# Changes to an antibody Fv modelled against a bacterial UPF0033 domain-containing protein

Target, a bacterial UPF0033 domain-containing protein: MDSSLDARGLLCPMPVVRARQAMQDLDAGDVLEILATDRGSVTDIPAWCESQEHQLLHWEEQDGVFRYYVRKGS

Starting antibody Fv: VH: QVQLVQSGAEVKKPGASVKVSCKAFGYTFTSYYIHWVRQAPGQGLEWVGWILPKNGITNYAQKFQGRVTMTRDTSISTAYMELSRLRSDDTAVYYCARYEHYQTRFDIWGQGTMVTVSS VL: DIQMTQSPSSVSASVGDRVTIACRASESIEKYLNWYQQRPGKAPQLLIYAADNLESGVPSRFSGSGSGTDFTLTINSLQPEDFATYYCQQVLAIPVTFGGGTKLEIK

A model of the two together, with the target as the first chain:
């Protein structure tokens, strides 16, 4: 994990918007951790990864917090 | 003619439940969030929560957690909000609104459903 | 929760006047602020989104400005149909919150 984005408390689509901004500072192959609490992120993050050709490596939910590990595509 | 049409006014006693419907016309129902917002008489606007019709995922304001249930029936393009254990301070007009989330716009609102809770 | 404070709570004005309504957020919401008009007995109607973008079909006498915590709705040359209540709304964080409203009355 090369960077972490704390998007907890934000209304969708803000986790995606912030994740896109965070990716601008990363290189292809780098891994971004994204934290979110809006349940819409379960739909938005995978769709964003697909559209941008990023790889969603893993995600999990614990105590209402969603964690996504996304590898930046080329 | 994009619009949201809500069910009619309801009068309920304390302790009862109410289920308000919101039928979508003229757009792809599953592509937009539906938010619910209420307004007590003479008062401002209060957010209740949202549902994404595509998959039925919901998010409720903490104040309503445990008393509100939002559902949808995609075959008839209709969203529902049910509020249980009603009390007099739940008296309000309940609105559904379409939320286009990439532009962060609540661009289409239903006409509102008055729910009156009185003994 | 992000509190939205509107001022004034009411204003009396005449047709043709310029009116300014303020909205302040308790923490930065960047430009994630919407403005609504609500006529008596009607649903809110979107006027401005993302602080300063005019919604399609809304008269150009309405404008919005601001970012961060301080926002303004301006109505130039009031018309009779503009006497209504106006609300701001932040859409950055859950829970979504609204200002307390500003009632615009005819003088």
């Amino acid at each position: 994990m090369d960077s972490s984005l704390d998007a907890r408390g934000l209304l969708c689509p803000m986790p995606v918007v912030r994740a896109r901004q965070a990716m601008q500072d990363l290189d292809a192959g780098d891994v971004l951790e994204i934290l979110a609490t809006d349940r819409g992120s379960v739909t938005d993050i995978p769709a964003w990864c697909e559209s941008q050709e990023h790889q969603l490596l893993h995600w999990e939910e614990q105590d209402g917090v969603f964690r996504y590990y996304v590898r930046k595509g080329s | 003619q994009v619009q949201l049409v809500q069910s009619g006014a309801e009068v309920k006693k304390p302790g009862a439940s109410v289920k308000v419907s919101c039928k979508a016309f003229g757009y792809t129902f599953t592509s937009y969030y539906i938010h619910w917002v209420r307004q007590a008489p003479g008062q401002g606007l209060e957010w209740v929560g949202w549902i994404l019709p595509k998959n039925g995922i919901t998010n409720y304001a903490q104040k309503f957690q445990g008393r509100v249930t939002m559902t949808r029936d995609t075959s008839i393009s209709t969203a529902y909000m049910e509020l249980s254990r009603l009390r007099s301070d739940d008296t309000a007009v309940y609105y559904c609104a379409r939320y286009e989330h990439y532009q962060t716009r609540f661009d289409i609102w239903g006409q509102g459903t008055m729910v009156t809770v009185s003994s | 929760d992000i509190q939205m404070t509107q001022s004034p709570s009411s204003v009396s004005a005449s047709v043709g006047d310029r009116v300014t309504i303020a909205c302040r957020a308790s923490e930065s919401i960047e430009k994630y602020l919407n403005w609504y008009q609500q006529r008596p007995g009607k649903a809110p109607q979107l006027l401005i989104y993302a602080a300063d973008n005019l919604e399609s079909g809304v008269p150009s006498r309405f404008s919005g400005s601001g970012s961060g915590t301080d926002f303004t709705l301006t109505i130039n040359s009031l018309q009779p149909e503009d006497f209504a209540t106006y609300y701001c709304q932040q859409v950055l964080a859950i829970p979504v919150t609204f200002g307390g409203g500003t009632k615009l009355e005819i003088k």

The site combines target loop residues G9 to P13 and D38 with helical residues M14, V17, R18, Q21, R39, G40 and D44. Numbering is sequential along each chain, and antibody residues are marked heavy or light. All structures and binding outcomes here are predictions, with no measured affinities behind them.

In the starting model, light L92 and I94 form backbone hydrogen bonds with target L11 and G9, respectively. Light I94, light V96 and heavy Y99 surround target L11, light Y32 rests against target M14, and light E30 forms a salt bridge with target R18. CDR-H2 covers target D38 to G40. Each variant is made from, and compared with, the best design so far, called the parent.

## 1. Light Y32F/V96I

Light Y32F/V96I is predicted to bind more weakly than the starting design. In the parent, these side chains contact target M14 and L11, respectively. One change removes a hydroxyl and the other adds a carbon, yet the variant cannot be placed reliably on the target. Neither change can be singled out, and both are dropped.

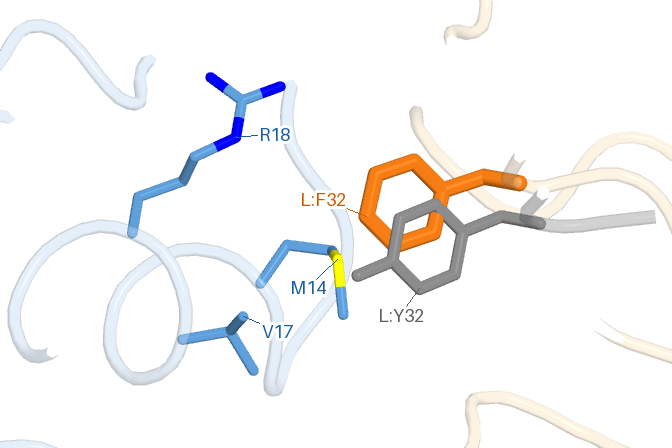
Light Y32F is shown with the old side chain in gray, the new one in orange and target M14, V17 and R18 in blue. These views use one predicted model apiece and draw its polar contacts as dashes; the discussion ignores those that don't recur across predictions.

## 2. Light E30Q/I94Y

Light E30Q/I94Y is expected to hurt binding greatly. Glutamine lacks the charge that pairs with target R18, while tyrosine puts a large ring where isoleucine fits against target L11 and D38. Lost attraction and crowding are both plausible, but there is no dependable pose to confirm either. The parent stays.

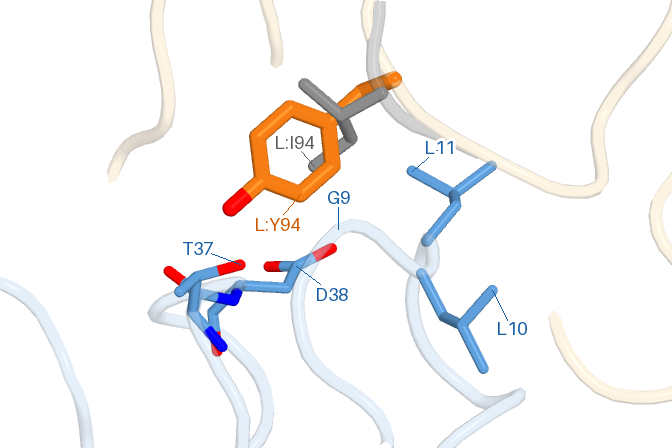
Light I94Y is laid onto the parent's pose beside target G9, L10, L11, T37 and D38.

## 3. Light L92T/I94Y

Light L92T/I94Y is predicted to destabilize the complex. Threonine shortens a CDR-L3 side chain that lies against target L10 and M14, and tyrosine again replaces the isoleucine beside target L11. The new contacts are uncertain, and the variant is set aside. Because light E30 is intact this time, suspicion falls on the shared tyrosine, although it is not isolated.

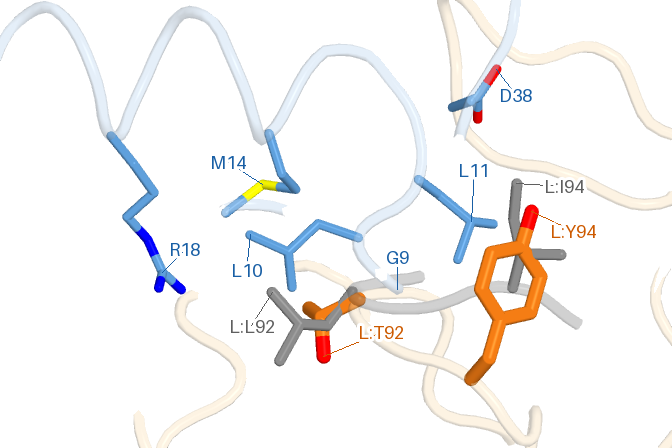
Light L92T/I94Y is shown with target G9, L10, L11, M14, R18 and D38.

## 4. Light V91P

Predicted binding is essentially unchanged by light V91P. Valine and proline both only graze target L11, so this CDR-L3 side chain seems to contribute little directly. The loop apparently accepts proline's restricted backbone without benefiting from it, and the parent is retained.

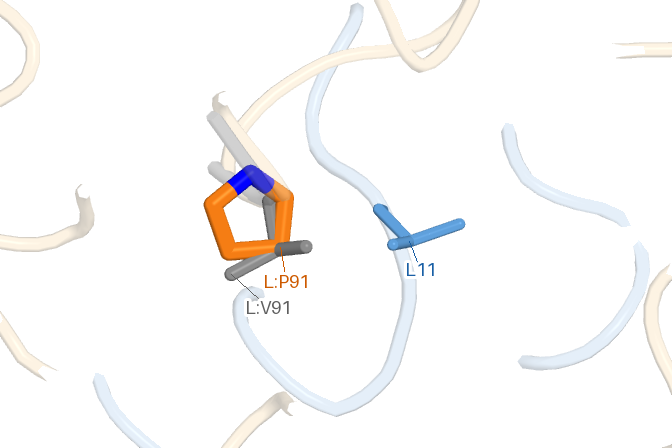
Light V91P is shown near target L11.

## 5. Heavy H101D/light L92F

Heavy H101D/light L92F is expected to bind about as well as the parent. In CDR-H3, aspartate keeps histidine's contact with target P13 but brings a negative charge close to target D44. The phenylalanine preserves the backbone bond to target L11 and the packing against L10, while exchanging target M14 for R18. The changes may each be neutral or may offset one another, and neither is kept.

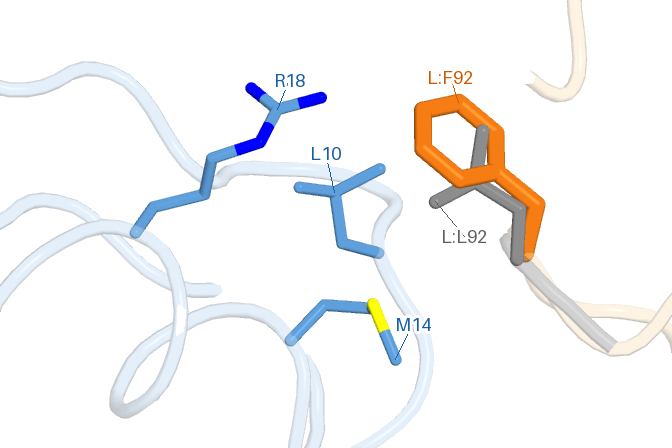
Light L92F appears with target L10, M14 and R18.

## 6. Heavy L52N/H101M

Heavy L52N/H101M makes no clear difference to predicted binding. The CDR-H2 leucine only brushes target T43, and asparagine finds no consistent partner. Methionine lies against target P13 just as histidine and aspartate do, suggesting that this contact accepts varied chemistry. The parent stands.

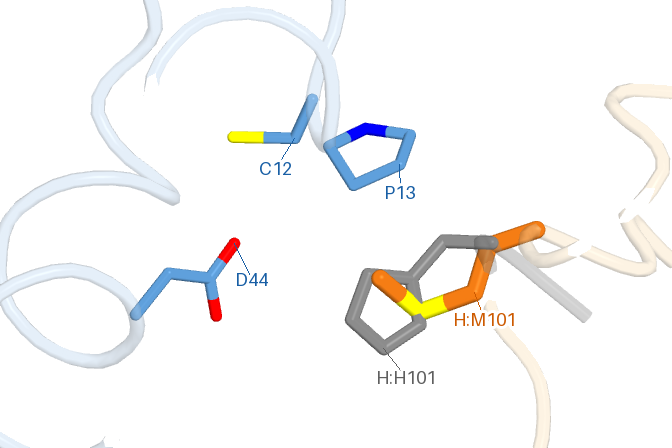
Heavy H101M is shown with target C12, P13 and D44.

## 7. Light L92I/A93V

With light L92I/A93V, modelled binding stays about level. Isoleucine retains the backbone bond to target L11 and the contact with M14, but no longer packs against L10. Valine settles against target G9, which alanine only skims, while heavy Y99 loses its packing with target L11. Contacts seem to be redistributed without net gain, and the changes are not adopted.

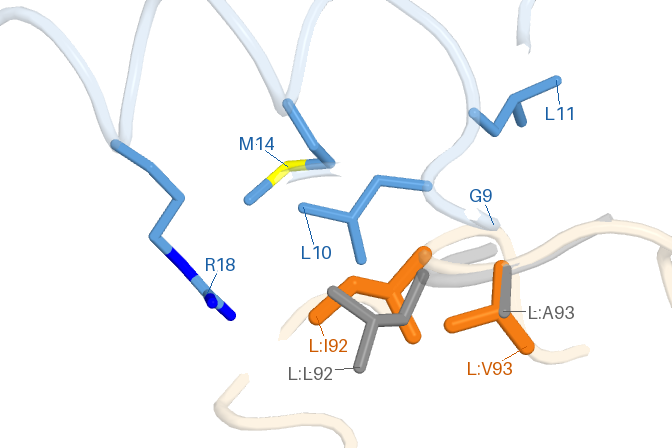
Light L92I/A93V appears beside target G9, L10, L11, M14 and R18.

## 8. Light Y32V/I94Y

Light Y32V/I94Y is expected to be a much weaker binder. It removes the CDR-L1 ring next to target M14 and adds a ring beside target L11 and D38. No reliable binding geometry emerges, and the parent stays. All three variants containing light I94Y fare poorly, which suggests limited room there, though each carries a second change.

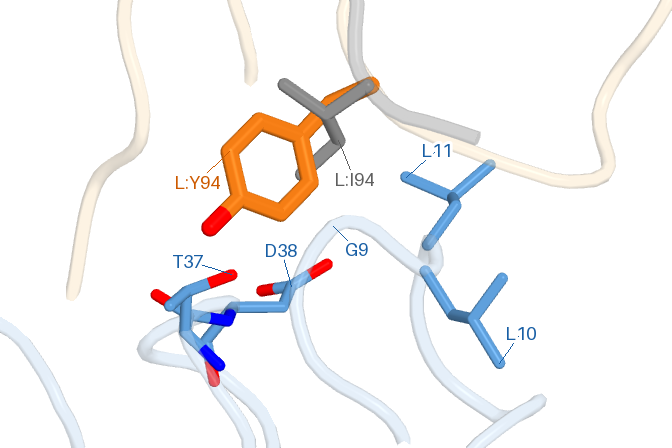
Light I94Y is superimposed on the parent's pose with target G9, L10, L11, T37 and D38.

## 9. Heavy Y33R/Y102E

Heavy Y33R/Y102E is predicted to bind more tightly and becomes the parent. The CDR-H1 tyrosine makes only marginal contact with target C12, G40 and D44, whereas arginine packs against C12 and forms a salt bridge with target D38. Heavy position 102 has no persistent target contact before or after.

The new charge pair is therefore the likelier cause, although the two changes are not separated. The gain comes despite lost packing of heavy W50 with target D38 and G40, and of heavy H101 with target P13.

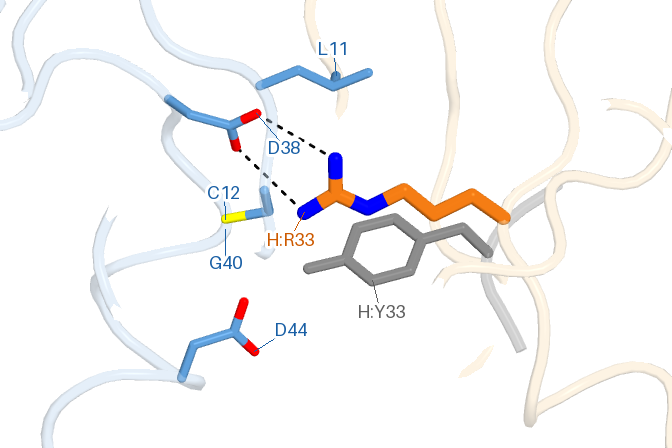
Heavy Y33R is shown with target L11, C12, D38, G40 and D44.

## 10. Heavy T104V/light Y32W

Heavy T104V/light Y32W is predicted to stabilize the complex, and both changes carry forward. In CDR-H3, valine replaces threonine's hydroxyl with a methyl group and extends its contact from target P13 to include M14. Tryptophan meets target M14 as tyrosine does, but with a broader ring. Together they probably give this nonpolar patch a better matched cover, though their separate shares are unknown.

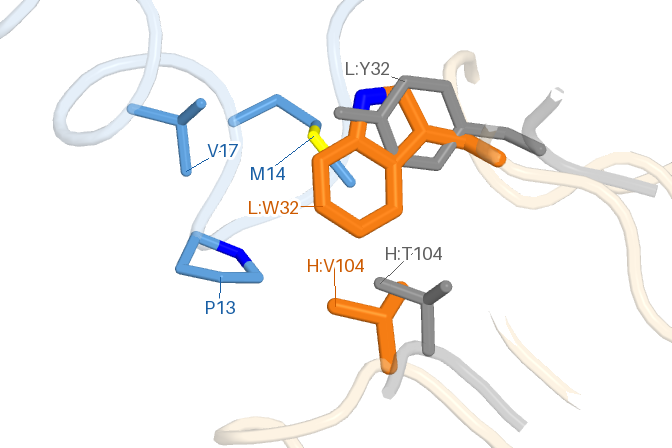
Heavy T104V/light Y32W appears with target P13, M14 and V17.

## 11. Light W32P/A93R

Light W32P/A93R is predicted to diminish binding sharply. Proline still touches target M14, and arginine replaces alanine's glancing contacts with packing against target L10 and a hydrogen bond to the backbone of target R8. These contacts alone do not explain the decline. Losing the broad ring or constraining CDR-L1 may be responsible, but a cost from arginine cannot be excluded. Both changes are discarded.

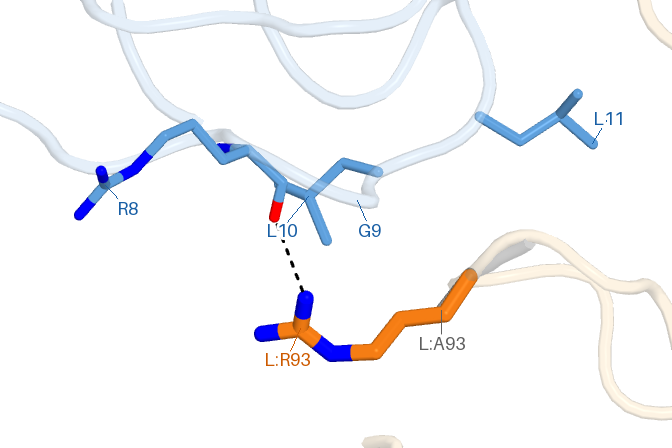
Light A93R is shown beside target R8, G9, L10 and L11.

## 12. Heavy W50N/light I94V

Heavy W50N/light I94V is expected to be a weaker binder and is not kept. Valine preserves the backbone bond to target G9 and the packing with L11. The CDR-H2 tryptophan lightly touches target L11 and D38, and asparagine grazes only L11.

Elsewhere, heavy R33 switches its salt bridge from target D38 to D44, while heavy N55 and T58 gain hydrogen bonds to target T43 and R39, respectively. The smaller side chains may let the interface slip into a less favorable arrangement.

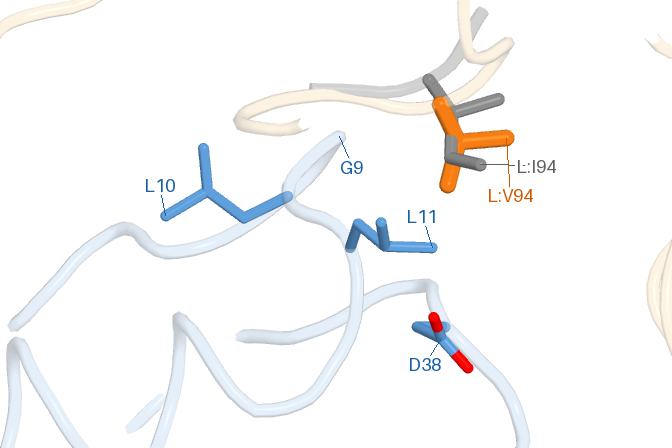
Light I94V appears with target G9, L10, L11 and D38.

## 13. Heavy Y99I/light A93S

Heavy Y99I/light A93S is expected to hurt binding. The CDR-H3 tyrosine packs against target L11 and hydrogen bonds to the backbone of C12, and isoleucine does neither. Serine, like alanine, only skims target G9 to L11. Heavy R33 again moves from target D38 to D44, and heavy W50 regains packing with target D38 and G40. The missing tyrosine is the more plausible cause, and the parent remains.

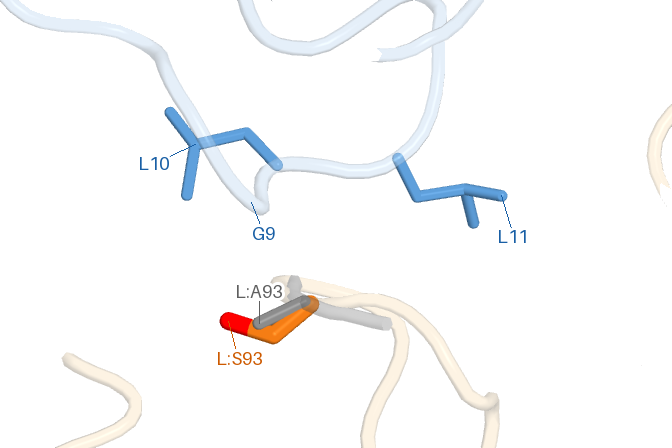
Light A93S is shown near target G9, L10 and L11.

## 14. Heavy Y99W

On its own, heavy Y99W is predicted to bind more weakly. Tryptophan maintains the packing with target L11 but loses the hydrogen bond to the C12 backbone. An aromatic ring thus appears insufficient here, probably because tyrosine also places a hydroxyl within reach of that backbone. Tyrosine is retained.

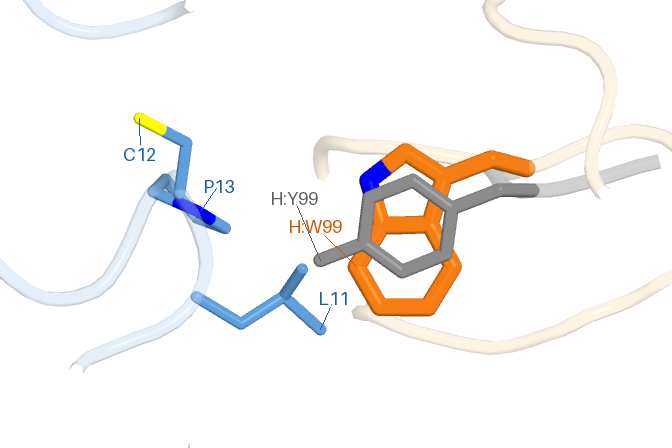
Heavy Y99W appears beside target L11, C12 and P13.

## 15. Light L92D

Light L92D is predicted to boost binding greatly, and the variant becomes the parent. Aspartate gives up leucine's packing with target L10 and M14, keeps the backbone bond to L11, and forms a salt bridge with target R18. Nearby, light E30 gains packing with target R18 and a hydrogen bond to Q21, and light W32 reaches target V17.

Variants with threonine, phenylalanine or isoleucine here bring no gain, albeit alongside other changes and in an earlier parent. Matching the charge of target R18 therefore seems more valuable than nonpolar contact at this position.

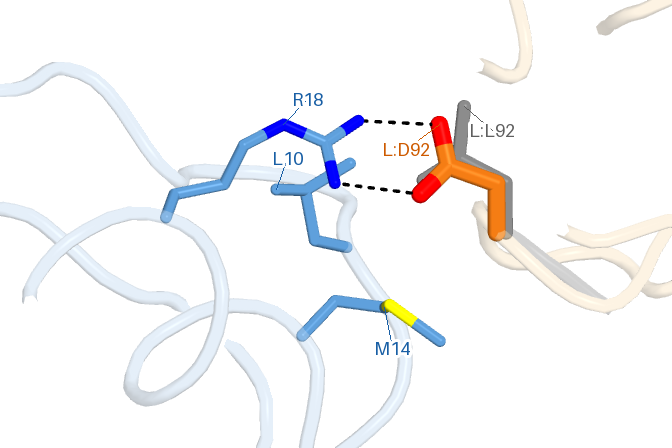
Light L92D is shown with target L10, M14 and R18.

## 16. Heavy H35T

Heavy H35T is predicted to destabilize the complex severely and is rejected. The CDR-H1 histidine only brushes target L11, threonine makes no lasting contact, and light I94 gains packing with target D38. These small shifts do not account for so large an effect. Histidine may instead support neighboring antibody side chains, as residues near the junction of the heavy and light domains often do.

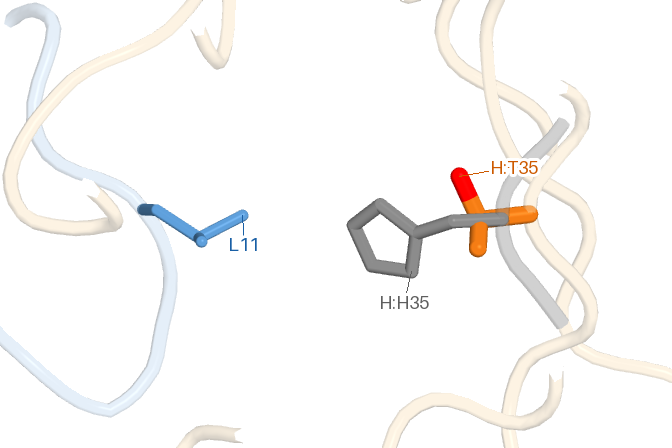
Heavy H35T is shown near target L11.

## The final design and what the predictions favor

The best design combines heavy Y33R/Y102E/T104V with light Y32W/L92D and is predicted, with a confidently modelled interface, to bind far more tightly than the start.

Final sequence: VH: QVQLVQSGAEVKKPGASVKVSCKAFGYTFTSYRIHWVRQAPGQGLEWVGWILPKNGITNYAQKFQGRVTMTRDTSISTAYMELSRLRSDDTAVYYCARYEHEQVRFDIWGQGTMVTVSS VL: DIQMTQSPSSVSASVGDRVTIACRASESIEKWLNWYQQRPGKAPQLLIYAADNLESGVPSRFSGSGSGTDFTLTINSLQPEDFATYYCQQVDAIPVTFGGGTKLEIK

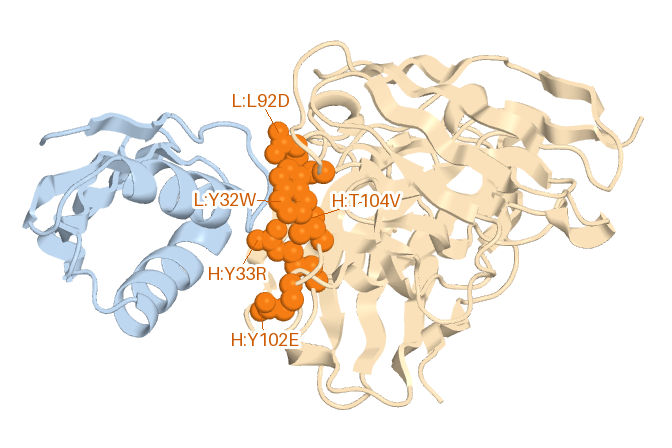
The whole final complex is shown with the target in pale blue, the antibody in pale orange and side chains that differ from the start as orange spheres.

The predictions favor a nonpolar center flanked by complementary charges. On one side, acidic light D92 and E30 pair with target R18, and the aspartate is the only gain traced to a single change. On the other, basic heavy R33 pairs with target D38. Between them, compact heavy V104 and aromatic light W32 cover target P13, M14 and V17. Heavy Y99 supplies both a ring for target L11 and a hydrogen bond to the C12 backbone, while the backbones of light D92 and I94 hold target L11 and G9.

Light position 91 and heavy position 101 appear tolerant of the changes tried. The predictions argue against replacing heavy Y99 or heavy H35, even though the histidine makes little direct contact. On the less certain evidence of paired changes, they also disfavor tyrosine at light 94, small side chains at light 32, and shrinking heavy W50 together with light I94.